# Shaping a nanobody against a bacterial D-alanine ligase subunit

The starting design is a 119-residue nanobody that sets all three CDR loops against a mostly helical surface of its target, bacterial D-alanine--poly(phosphoribitol) ligase subunit 2.

Target sequence: MTQLDRTYSQISEFVSRAFPLAKQREIGPDDSLFDNGIIDSMGTLEVIQFLEDEFGIEVSDEEMVDDHFESINRIARLVNSKLPDGLRDGQ

Starting design: QVQLQESGGGLVQAGGSLRLSCAASGSISDITAMGWYRQAPGKLRELVAAITSRGKTIYADSVKGRFTISRDNAKNTVYLQMNSLKAEDTAVYYCNAILSEGGERVTYWGQGTQVTVSS

Structure prediction before any mutation:
């Protein structure tokens, strides 16, 4: 199991717990969280708080854009890009 | 449990300013985000501004550049500074808080404070 796979799993579990509609609609890794009504602007802030607390990263104002938070995979890639090299890309 | 107390609403002329306050008490260490929503008669409640415990903020497009959300950690209070008020800003303003209690998302709401902008 790669680090990216572990990062994805943690984010997916959080999203399903915080936004139950994600589980009810069986949201896949690349499905739009916005188009499917899973999260909104407040939900994006809740996700950011989780990421900063859980992974010890900082999400900058420039990174707080819809492209990064469009899907669980995109969020996982953002997190993985900010992890130390020994944890990056899930080797 | 968290209790939220809003204050600072009232009547103000268009172009004027108000500062809303929301004081949180109770189990406040679990708060991950706080925000302000508003609801005008016959409309849905909409997000105005929110701030996370780490200080990240977001604003509705309709209030960007006019409203500023901030927090005072020592007082467990969030503020909404509302400048250049317009008649369209007339609404009941509700504070809310989001908590992560044991990994579970819990939402608390204040009772609301009326803001009326006369033209």
């Amino acid at each position: 199991m790669t680090q990216l796979d572990r990062t994805y799993s943690q984010i997916s579990e959080f999203v399903s717990r915080a936004f139950p509609l994600a589980k009810q609609r069986e949201i896949g890794p690349d499905d739009s969280l916005f188009d499917n009504g899973i999260i909104d602007s407040m939900g994006t802030l809740e996700v950011i708080q989780f990421l900063e607390d859980e992974f010890g990263i900082e999400v900058s104002d420039e990174e707080m854009v819809d492209d990064h938070f469009e899907s669980i995979n995109r969020i996982a890639r953002l997190v993985n890009s900010k992890l130390p090299d020994g944890l990056r890309d899930g080797q | 449990q968290v209790q939220l107390q809003e204050s600072g609403g009232g009547l103000v002329q268009a172009g004027g300013s108000l500062r809303l306050s929301c004081a949180a008490s109770g189990s406040i260490s679990d708060i991950t985000a706080m925000g302000w929503y508003r609801q005008a008669p016959g409309k849905l409640r909409e997000l105005v501004a929110a701030i996370t415990s780490r200080g990240k903020t977001i604003y509705a497009d309709s209030v960007k550049g006019r409203f500023t959300i901030s927090r005072d950690n020592a007082k467990n209070t969030v503020y909404l500074q509302m400048n250049s008020l317009k008649a369209e800003d007339t609404a009941v303003y509700y504070c809310n808080a989001i908590l992560s209690e044991g990994g579970e998302r819990v939402t608390y709401w204040g009772q609301g404070t009326q803001v009326t902008v006369s033209s």

Numbering is sequential along each chain, with no antibody scheme. The binder's CDR2 lies across the target's Leu45, Gln49 and Glu52, while CDR3 reaches the target's Arg17, Ala18 and Glu46. The target's Met42 sits against the binder's Leu47, Ala50 and Ile98. All structures and outcomes here come from prediction, and none has been measured in an assay.

## CDR2 and its neighbors

The binder's Ser53 hydrogen-bonds to the target's Gln49, and its Ile58 rests against the target's Ser41 and Leu45. What happens with the larger side chains of S53R and I58Y?

Result: This design is expected to be a stronger binder, and both changes are kept. Arg53 lies against the target's Gln49, which now hydrogen-bonds to the binder's backbone at 53 and 54. Tyr58 retains isoleucine's partners. Broader coverage may explain the gain, though neither change can be credited alone.

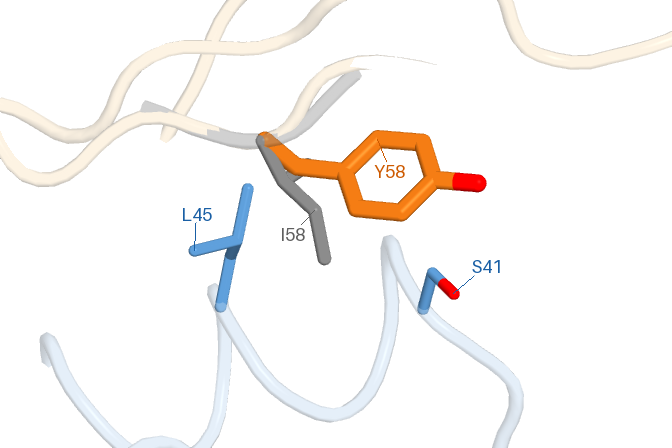
I58Y beside the target's Ser41 and Leu45, with the old side chain gray, the new one orange and target residues blue. Dashes in these pictures mark polar contacts in a single prediction; the discussion ignores those that don't recur across predictions.

The binder's Ala33 grazes the target's Met42, and its Ser100 has no lasting contact. Its Lys56 forms a salt bridge with the target's Glu52, bonds to the Val59 backbone and touches Met64. How do A33V, K56V and S100H fare together?

Result: The modelled interface improves greatly, and all three changes carry forward. Val33 nestles against the target's Met42, Leu45 and Glu46, while Val56 meets the target's Ile48. His100 touches the target's Phe14 and hydrogen-bonds to Glu46, and framework Tyr37 reaches Met42. Together, the filled gaps probably outweigh the lost salt bridge.

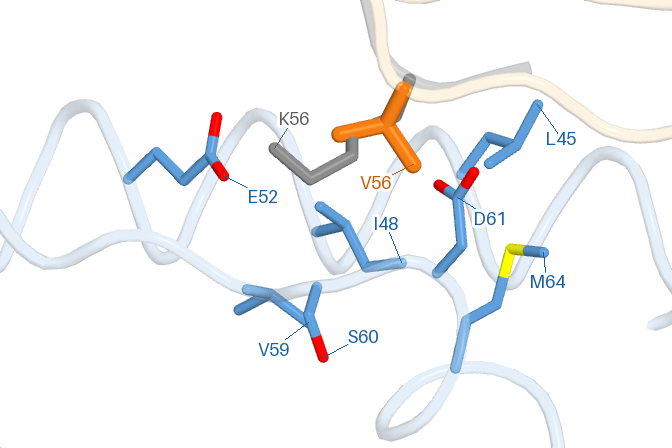
K56V among the target's Ile48, Glu52, Val59 and Met64.

In the best design so far, Val56 touches the target's Ile48, and Tyr58 covers the target's Ser41 and Leu45. What do V56I and Y58N do?

Result: The pair comes out behind in the prediction and is dropped. Ile56 trades the target's Ile48 for Met64, Asn58 reaches only Leu45, and the binder's Thr52 leaves Gln49. Replacing a broad ring with a small amide may expose nonpolar surface, but either change could be responsible.

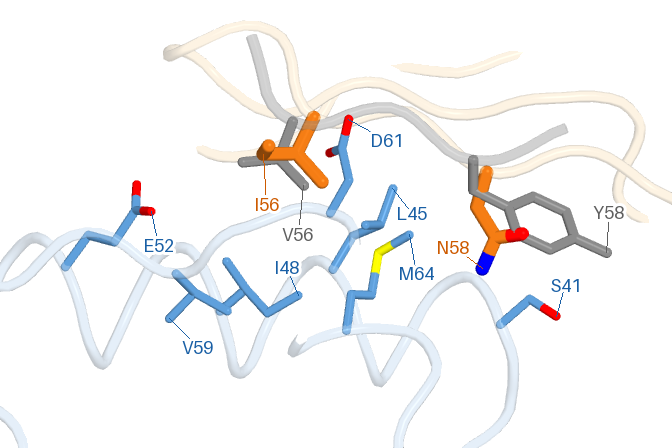
V56I and Y58N with the target's Ser41, Leu45, Ile48 and Met64.

The binder's Arg54 lies against the target's Glu52 and forms a salt bridge with it. What follows when R54G removes the side chain?

Result: R54G gives a better predicted binder and joins the best design so far. Gly54 bonds to the target's Gln49 through its backbone, and the binder's Thr57 gains backbone and side-chain hydrogen bonds to the target's Asp61. Glycine's flexibility may let the loop settle more favorably.

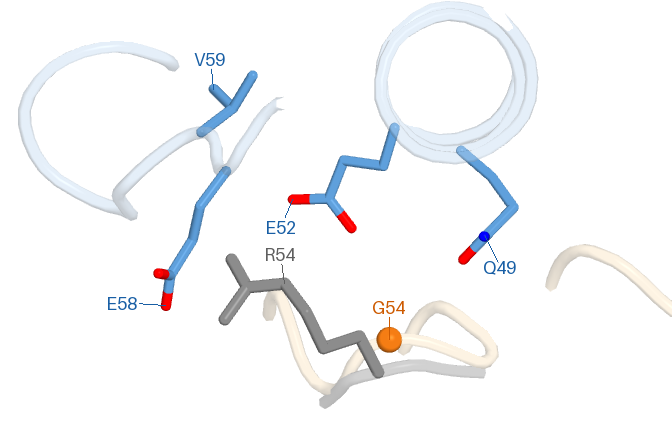
R54G near the target's Gln49 and Glu52.

## Around the target's Met42 and Ile48

The binder's Ile98 sits against the target's Met42 and Glu46. How does the longer, unbranched side chain of I98M compare?

Result: This change is expected to hurt, so isoleucine stays. Met98 keeps the same partners, but the binder's Tyr37 and Ala50 lose Met42, and its Gly102 loses a backbone bond to the target's Arg17. Isoleucine's compact shape probably helps seat the surrounding residues.

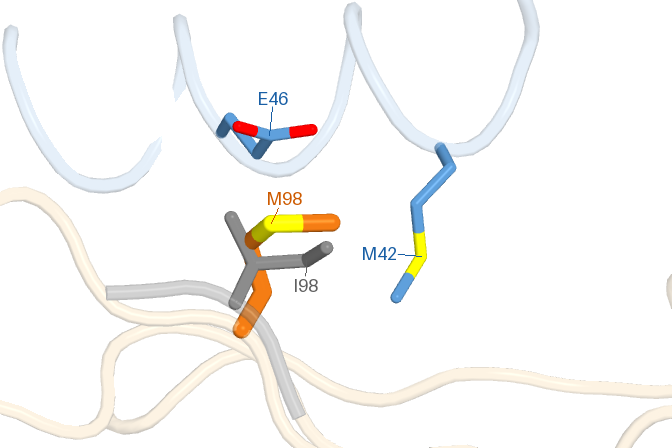
I98M against the target's Met42 and Glu46.

The binder's Asn96 only brushes the target's Met42. What does a negative charge, through N96D, do here?

Result: The prediction is essentially unchanged, and Asn96 remains. Aspartate is about the same size and just as marginally involved, which may explain why its charge matters little.

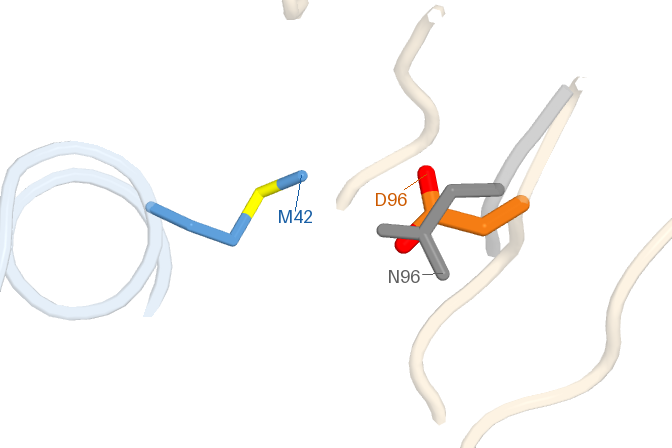
N96D near the target's Met42.

Back in CDR2, Val56 contacts the target's Ile48. What is the effect of a large ring, V56Y?

Result: The designs come out about level in the prediction, and valine is retained. Tyr56 touches the target's Ile48, Glu52, Val59 and Met64, hydrogen-bonding to Glu52 and the Val59 backbone. The binder's Thr52 also bonds to Gln49, but its Thr57 loses its bonds to Asp61. Gains and losses appear to cancel.

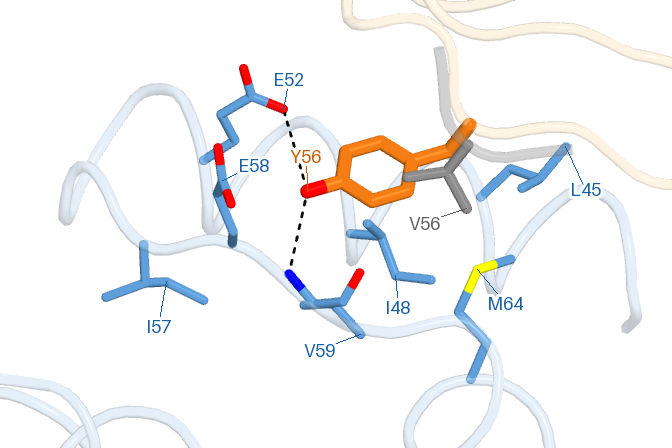
V56Y among the target's Ile48, Glu52, Val59 and Met64.

## CDR3 and CDR2 on either side of the site

The binder's Arg105 lies along the target's Ala18 and Phe19 and forms a salt bridge with Glu46. How does the nonpolar R105L fare?

Result: It is a poorer predicted binder and is set aside. Leu105 touches the target's Ala18 and Glu46 but loses Phe19 and the salt bridge. The binder's Thr32 gains a bond to Glu46, while its Thr52, Tyr58 and His100 each lose contact with a partner. Arginine's reach and charge probably both matter.

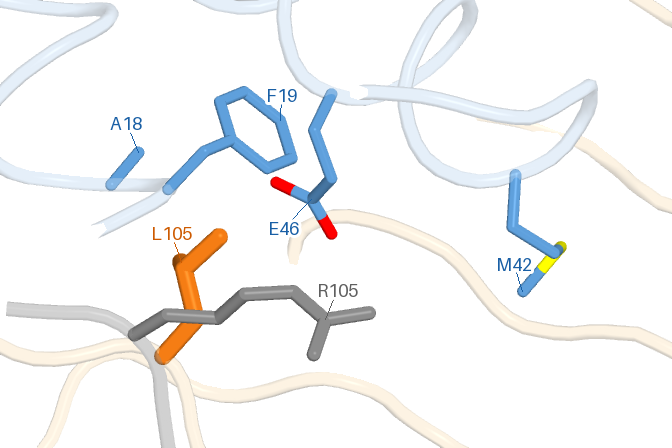
R105L with the target's Ala18, Phe19 and Glu46.

The binder's Tyr58 covers the target's Ser41 and Leu45, its His100 engages the target's Phe14 and Glu46, and its Gly102 backbone bonds to the target's Arg17. What comes of Y58V, H100T and G102D?

Result: The modelled interface deteriorates, and none is kept. Val58 exchanges the target's Ser41 for Met64, Thr100 merely skims Phe14, and Asp102 finds no stable partner. The binder's Leu47 leaves Met42, and its Thr57 stops bonding to Asp61. Losing both rings is a plausible cause, though the changes cannot be separated.

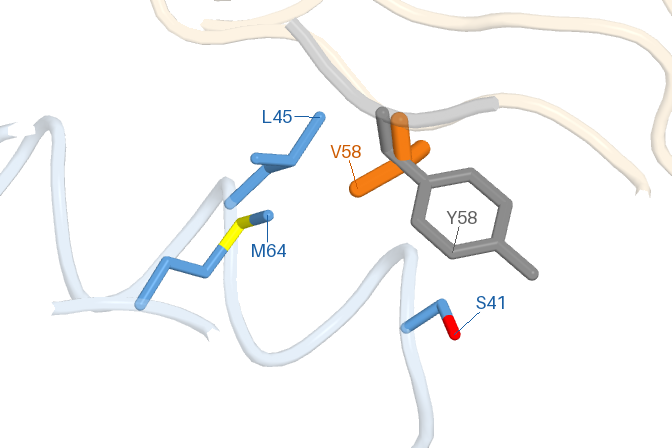
Y58V beside the target's Ser41, Leu45 and Met64.

The binder's Thr57 hydrogen-bonds to the target's Asp61. Its Asn96 grazes the target's Met42, and its Ile98 contacts Met42 and Glu46. Where do T57V, N96F and I98L lead?

Result: This design is expected to be a weaker binder and is discarded. Val57 lacks threonine's hydroxyl and no longer bonds to Asp61. Phe96 meets Met42 and Leu98 keeps isoleucine's partners, but the binder's Ala50 and Gly102 lose their contacts, as with I98M. Lost hydrogen bonds and altered packing may both contribute.

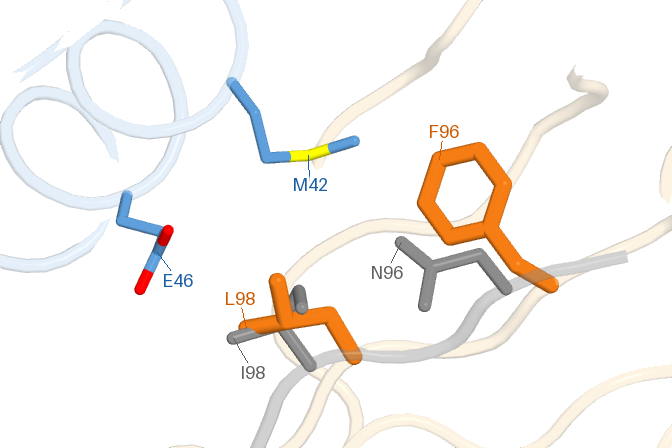
I98L and N96F with the target's Met42 and Glu46.

The binder's Asn96 sits at the fringe of the target's Met42. What does N96Y do alone?

Result: It comes out behind in the prediction, so asparagine stays. Tyr96 makes fuller contact with Met42 and no other contact is lost, leaving the decline unexplained by the contacts.

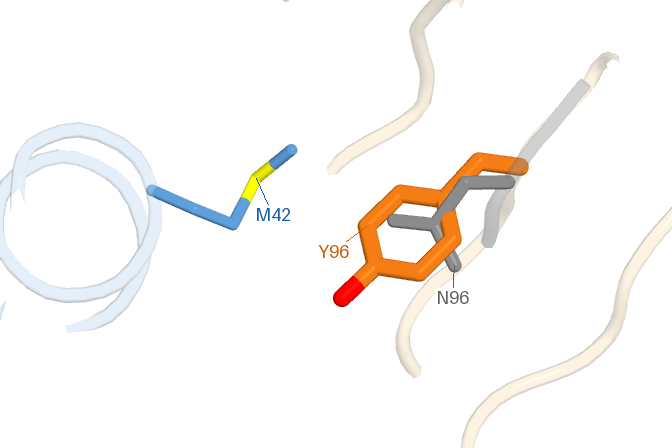
N96Y beside the target's Met42.

The binder's Arg53 engages the target's Gln49 and, in the best design so far, forms a salt bridge with the target's Asp53. Its Arg105 contacts the target's Ala18, Phe19 and Glu46. What happens when R53Y accompanies R105L?

Result: The pair is expected to hurt greatly and is dropped. Tyr53 keeps only the backbone bond to Gln49, and Leu105 again loses Phe19 and its salt bridge. The binder's His100 and Gly102 lose contacts too. The decline exceeds that of R105L alone, suggesting that Arg53 also contributes, perhaps through its charge.

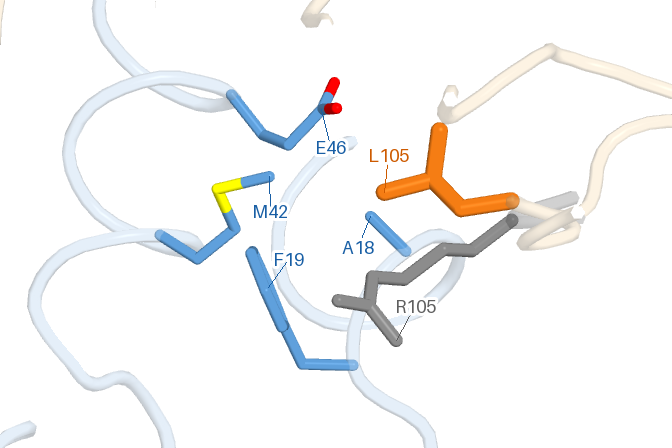
R105L beside the target's Ala18, Phe19 and Glu46.

## The CDR3 tip and the central helix

The binder's Gly102 hydrogen-bonds to the target's Arg17 through its backbone. What does adding a side chain with G102Q do?

Result: Predicted binding hardly moves, and glycine is retained. Gln102 preserves that bond, and the binder's Gly103 adds a backbone bond to the target's Ala18. The new side chain itself appears to contribute little.

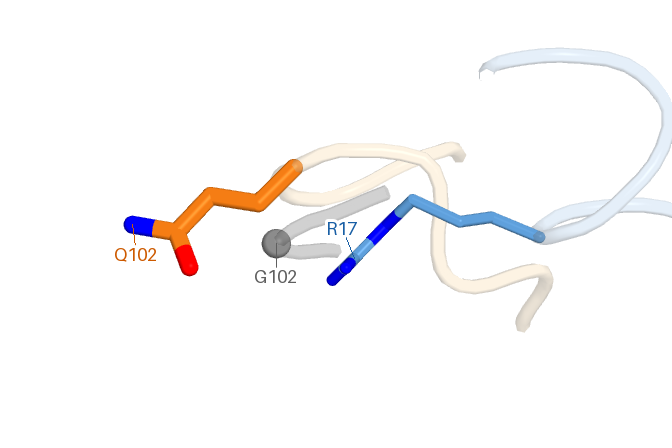
G102Q near the target's Arg17.

The binder's Val33 sits against the target's Met42, Leu45 and Glu46, while its Thr57 bonds to the target's Asp61. How do V33Y and T57Y compare?

Result: This is a far poorer predicted binder and is not pursued. The model cannot place it reliably, so its contacts are unknown. Tyrosine may be too bulky for valine's niche, but T57Y could also be responsible.

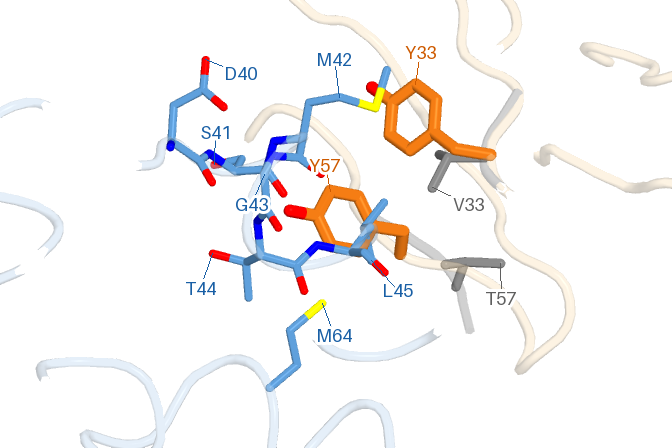
T57Y and V33Y laid onto the earlier design's pose, near the target's Ser41, Met42, Leu45 and Met64.

The binder's Ala50 contacts the target's Met42, and its Gly103 lightly touches the target's Arg17 and Ala18. What do A50N and G103F bring?

Result: The modelled interface deteriorates sharply, and neither change survives. Phe103 reaches the target's Glu13, Phe14, Arg17 and Phe50, with a backbone bond to Ala18. However, Asn50 only skims Met42 and Leu45, the binder's Leu47 leaves Met42, and its Thr57 loses its bonds to Asp61. A polar amide may disturb the nonpolar center, or the new ring may shift the binder.

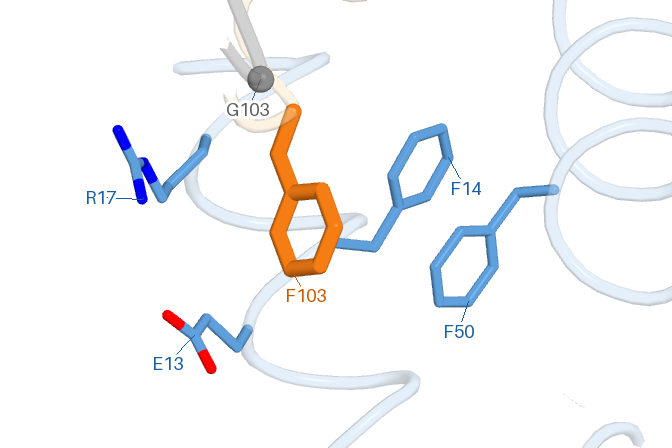
G103F among the target's Glu13, Phe14, Arg17 and Phe50.

The binder's Gly102 backbone bonds to the target's Arg17, which its Glu104 only brushes. What effect do G102A and E104L have?

Result: The modelled interface is about as good as before, and the changes are not adopted. Ala102 keeps the backbone bond and Leu104 remains peripheral, so these side chains probably matter little.

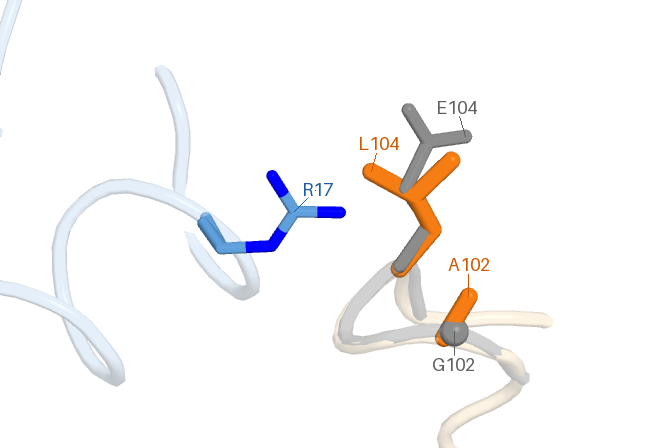
G102A and E104L near the target's Arg17.

The binder's Arg105 spans the target's Ala18, Phe19 and Glu46. How does an aromatic replacement, R105F, perform?

Result: It is expected to be a weaker binder, so arginine stays. Phe105 touches the target's Phe14 and Ala18 but has no salt bridge. The binder's His100 loses Phe14 and its bond to Glu46, and its Tyr37 leaves Met42. As with leucine, nonpolar contact seems unable to replace the charge pairing.

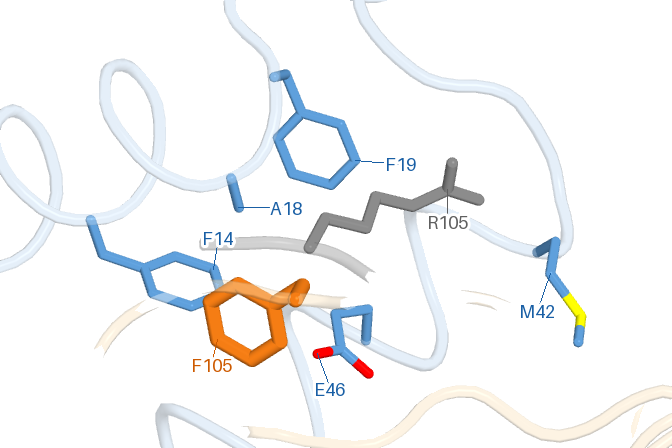
R105F with the target's Phe14, Ala18, Phe19 and Glu46.

The binder's Thr32 touches the target's Gln49, its Thr52 touches Leu45 and Gln49, and its Tyr58 covers Ser41 and Leu45. What follows from T32N, T52P and Y58E?

Result: The design comes out far behind in the prediction and is discarded, with no dependable placement on the target. Proline might distort CDR2, and glutamate might be ill-suited beside Leu45, but no single cause can be identified.

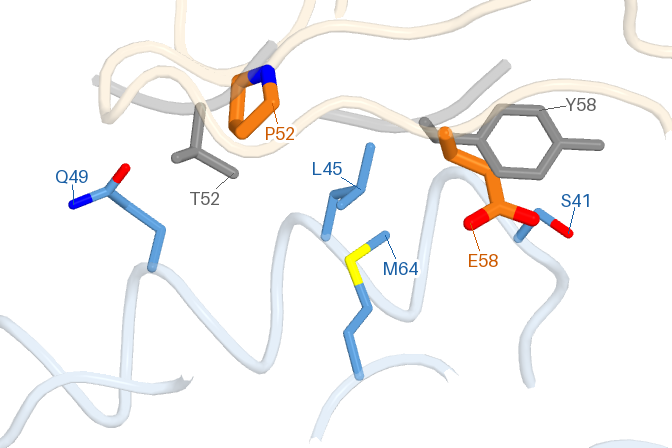
Y58E and T52P with the target's Ser41, Leu45, Gln49 and Met64.

## What the predictions favor

The best design overall carries A33V, S53R, R54G, K56V, I58Y and S100H. It is a far better predicted binder than the start, with a confidently modelled interface.

Final design: QVQLQESGGGLVQAGGSLRLSCAASGSISDITVMGWYRQAPGKLRELVAAITRGGVTYYADSVKGRFTISRDNAKNTVYLQMNSLKAEDTAVYYCNAILHEGGERVTYWGQGTQVTVSS

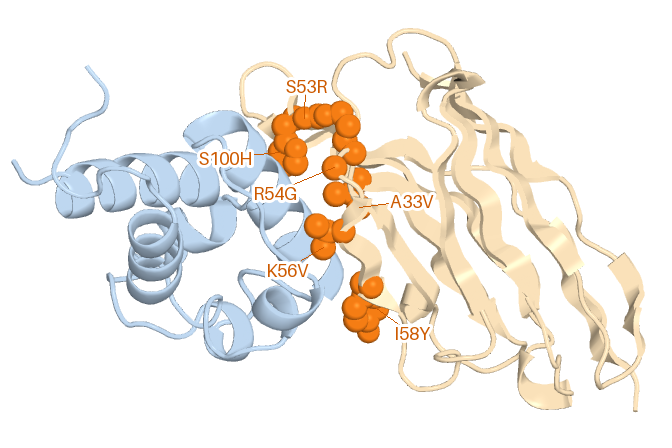
The whole final complex, with the target pale blue, the binder pale orange and side chains that differ from the start as orange spheres.

The predictions favor compact nonpolar side chains around the target's Met42 and Leu45: the binder's Val33, Ala50 and Ile98, flanked by Tyr37, Leu47 and Tyr58. Support for positions 33, 50 and 58 comes only from combined changes.

Around that center, they favor polar partners for the target's acidic residues: Arg105 and His100 for Glu46, Arg53 for Asp53, and Thr57 for Asp61. A salt bridge to the target's Glu52 appears dispensable. Glycine beats arginine at binder position 54, while valine and tyrosine do about equally well at 56. Binder positions 102 and 104 tolerate some substitution where the backbone bond to the target's Arg17 persists.

The predictions argue against nonpolar replacements for the binder's Arg105, methionine at 98 and tyrosine at 96. Less certainly, they discourage bulk at 33, a polar residue at 50 and giving up the rings at 58 and 100.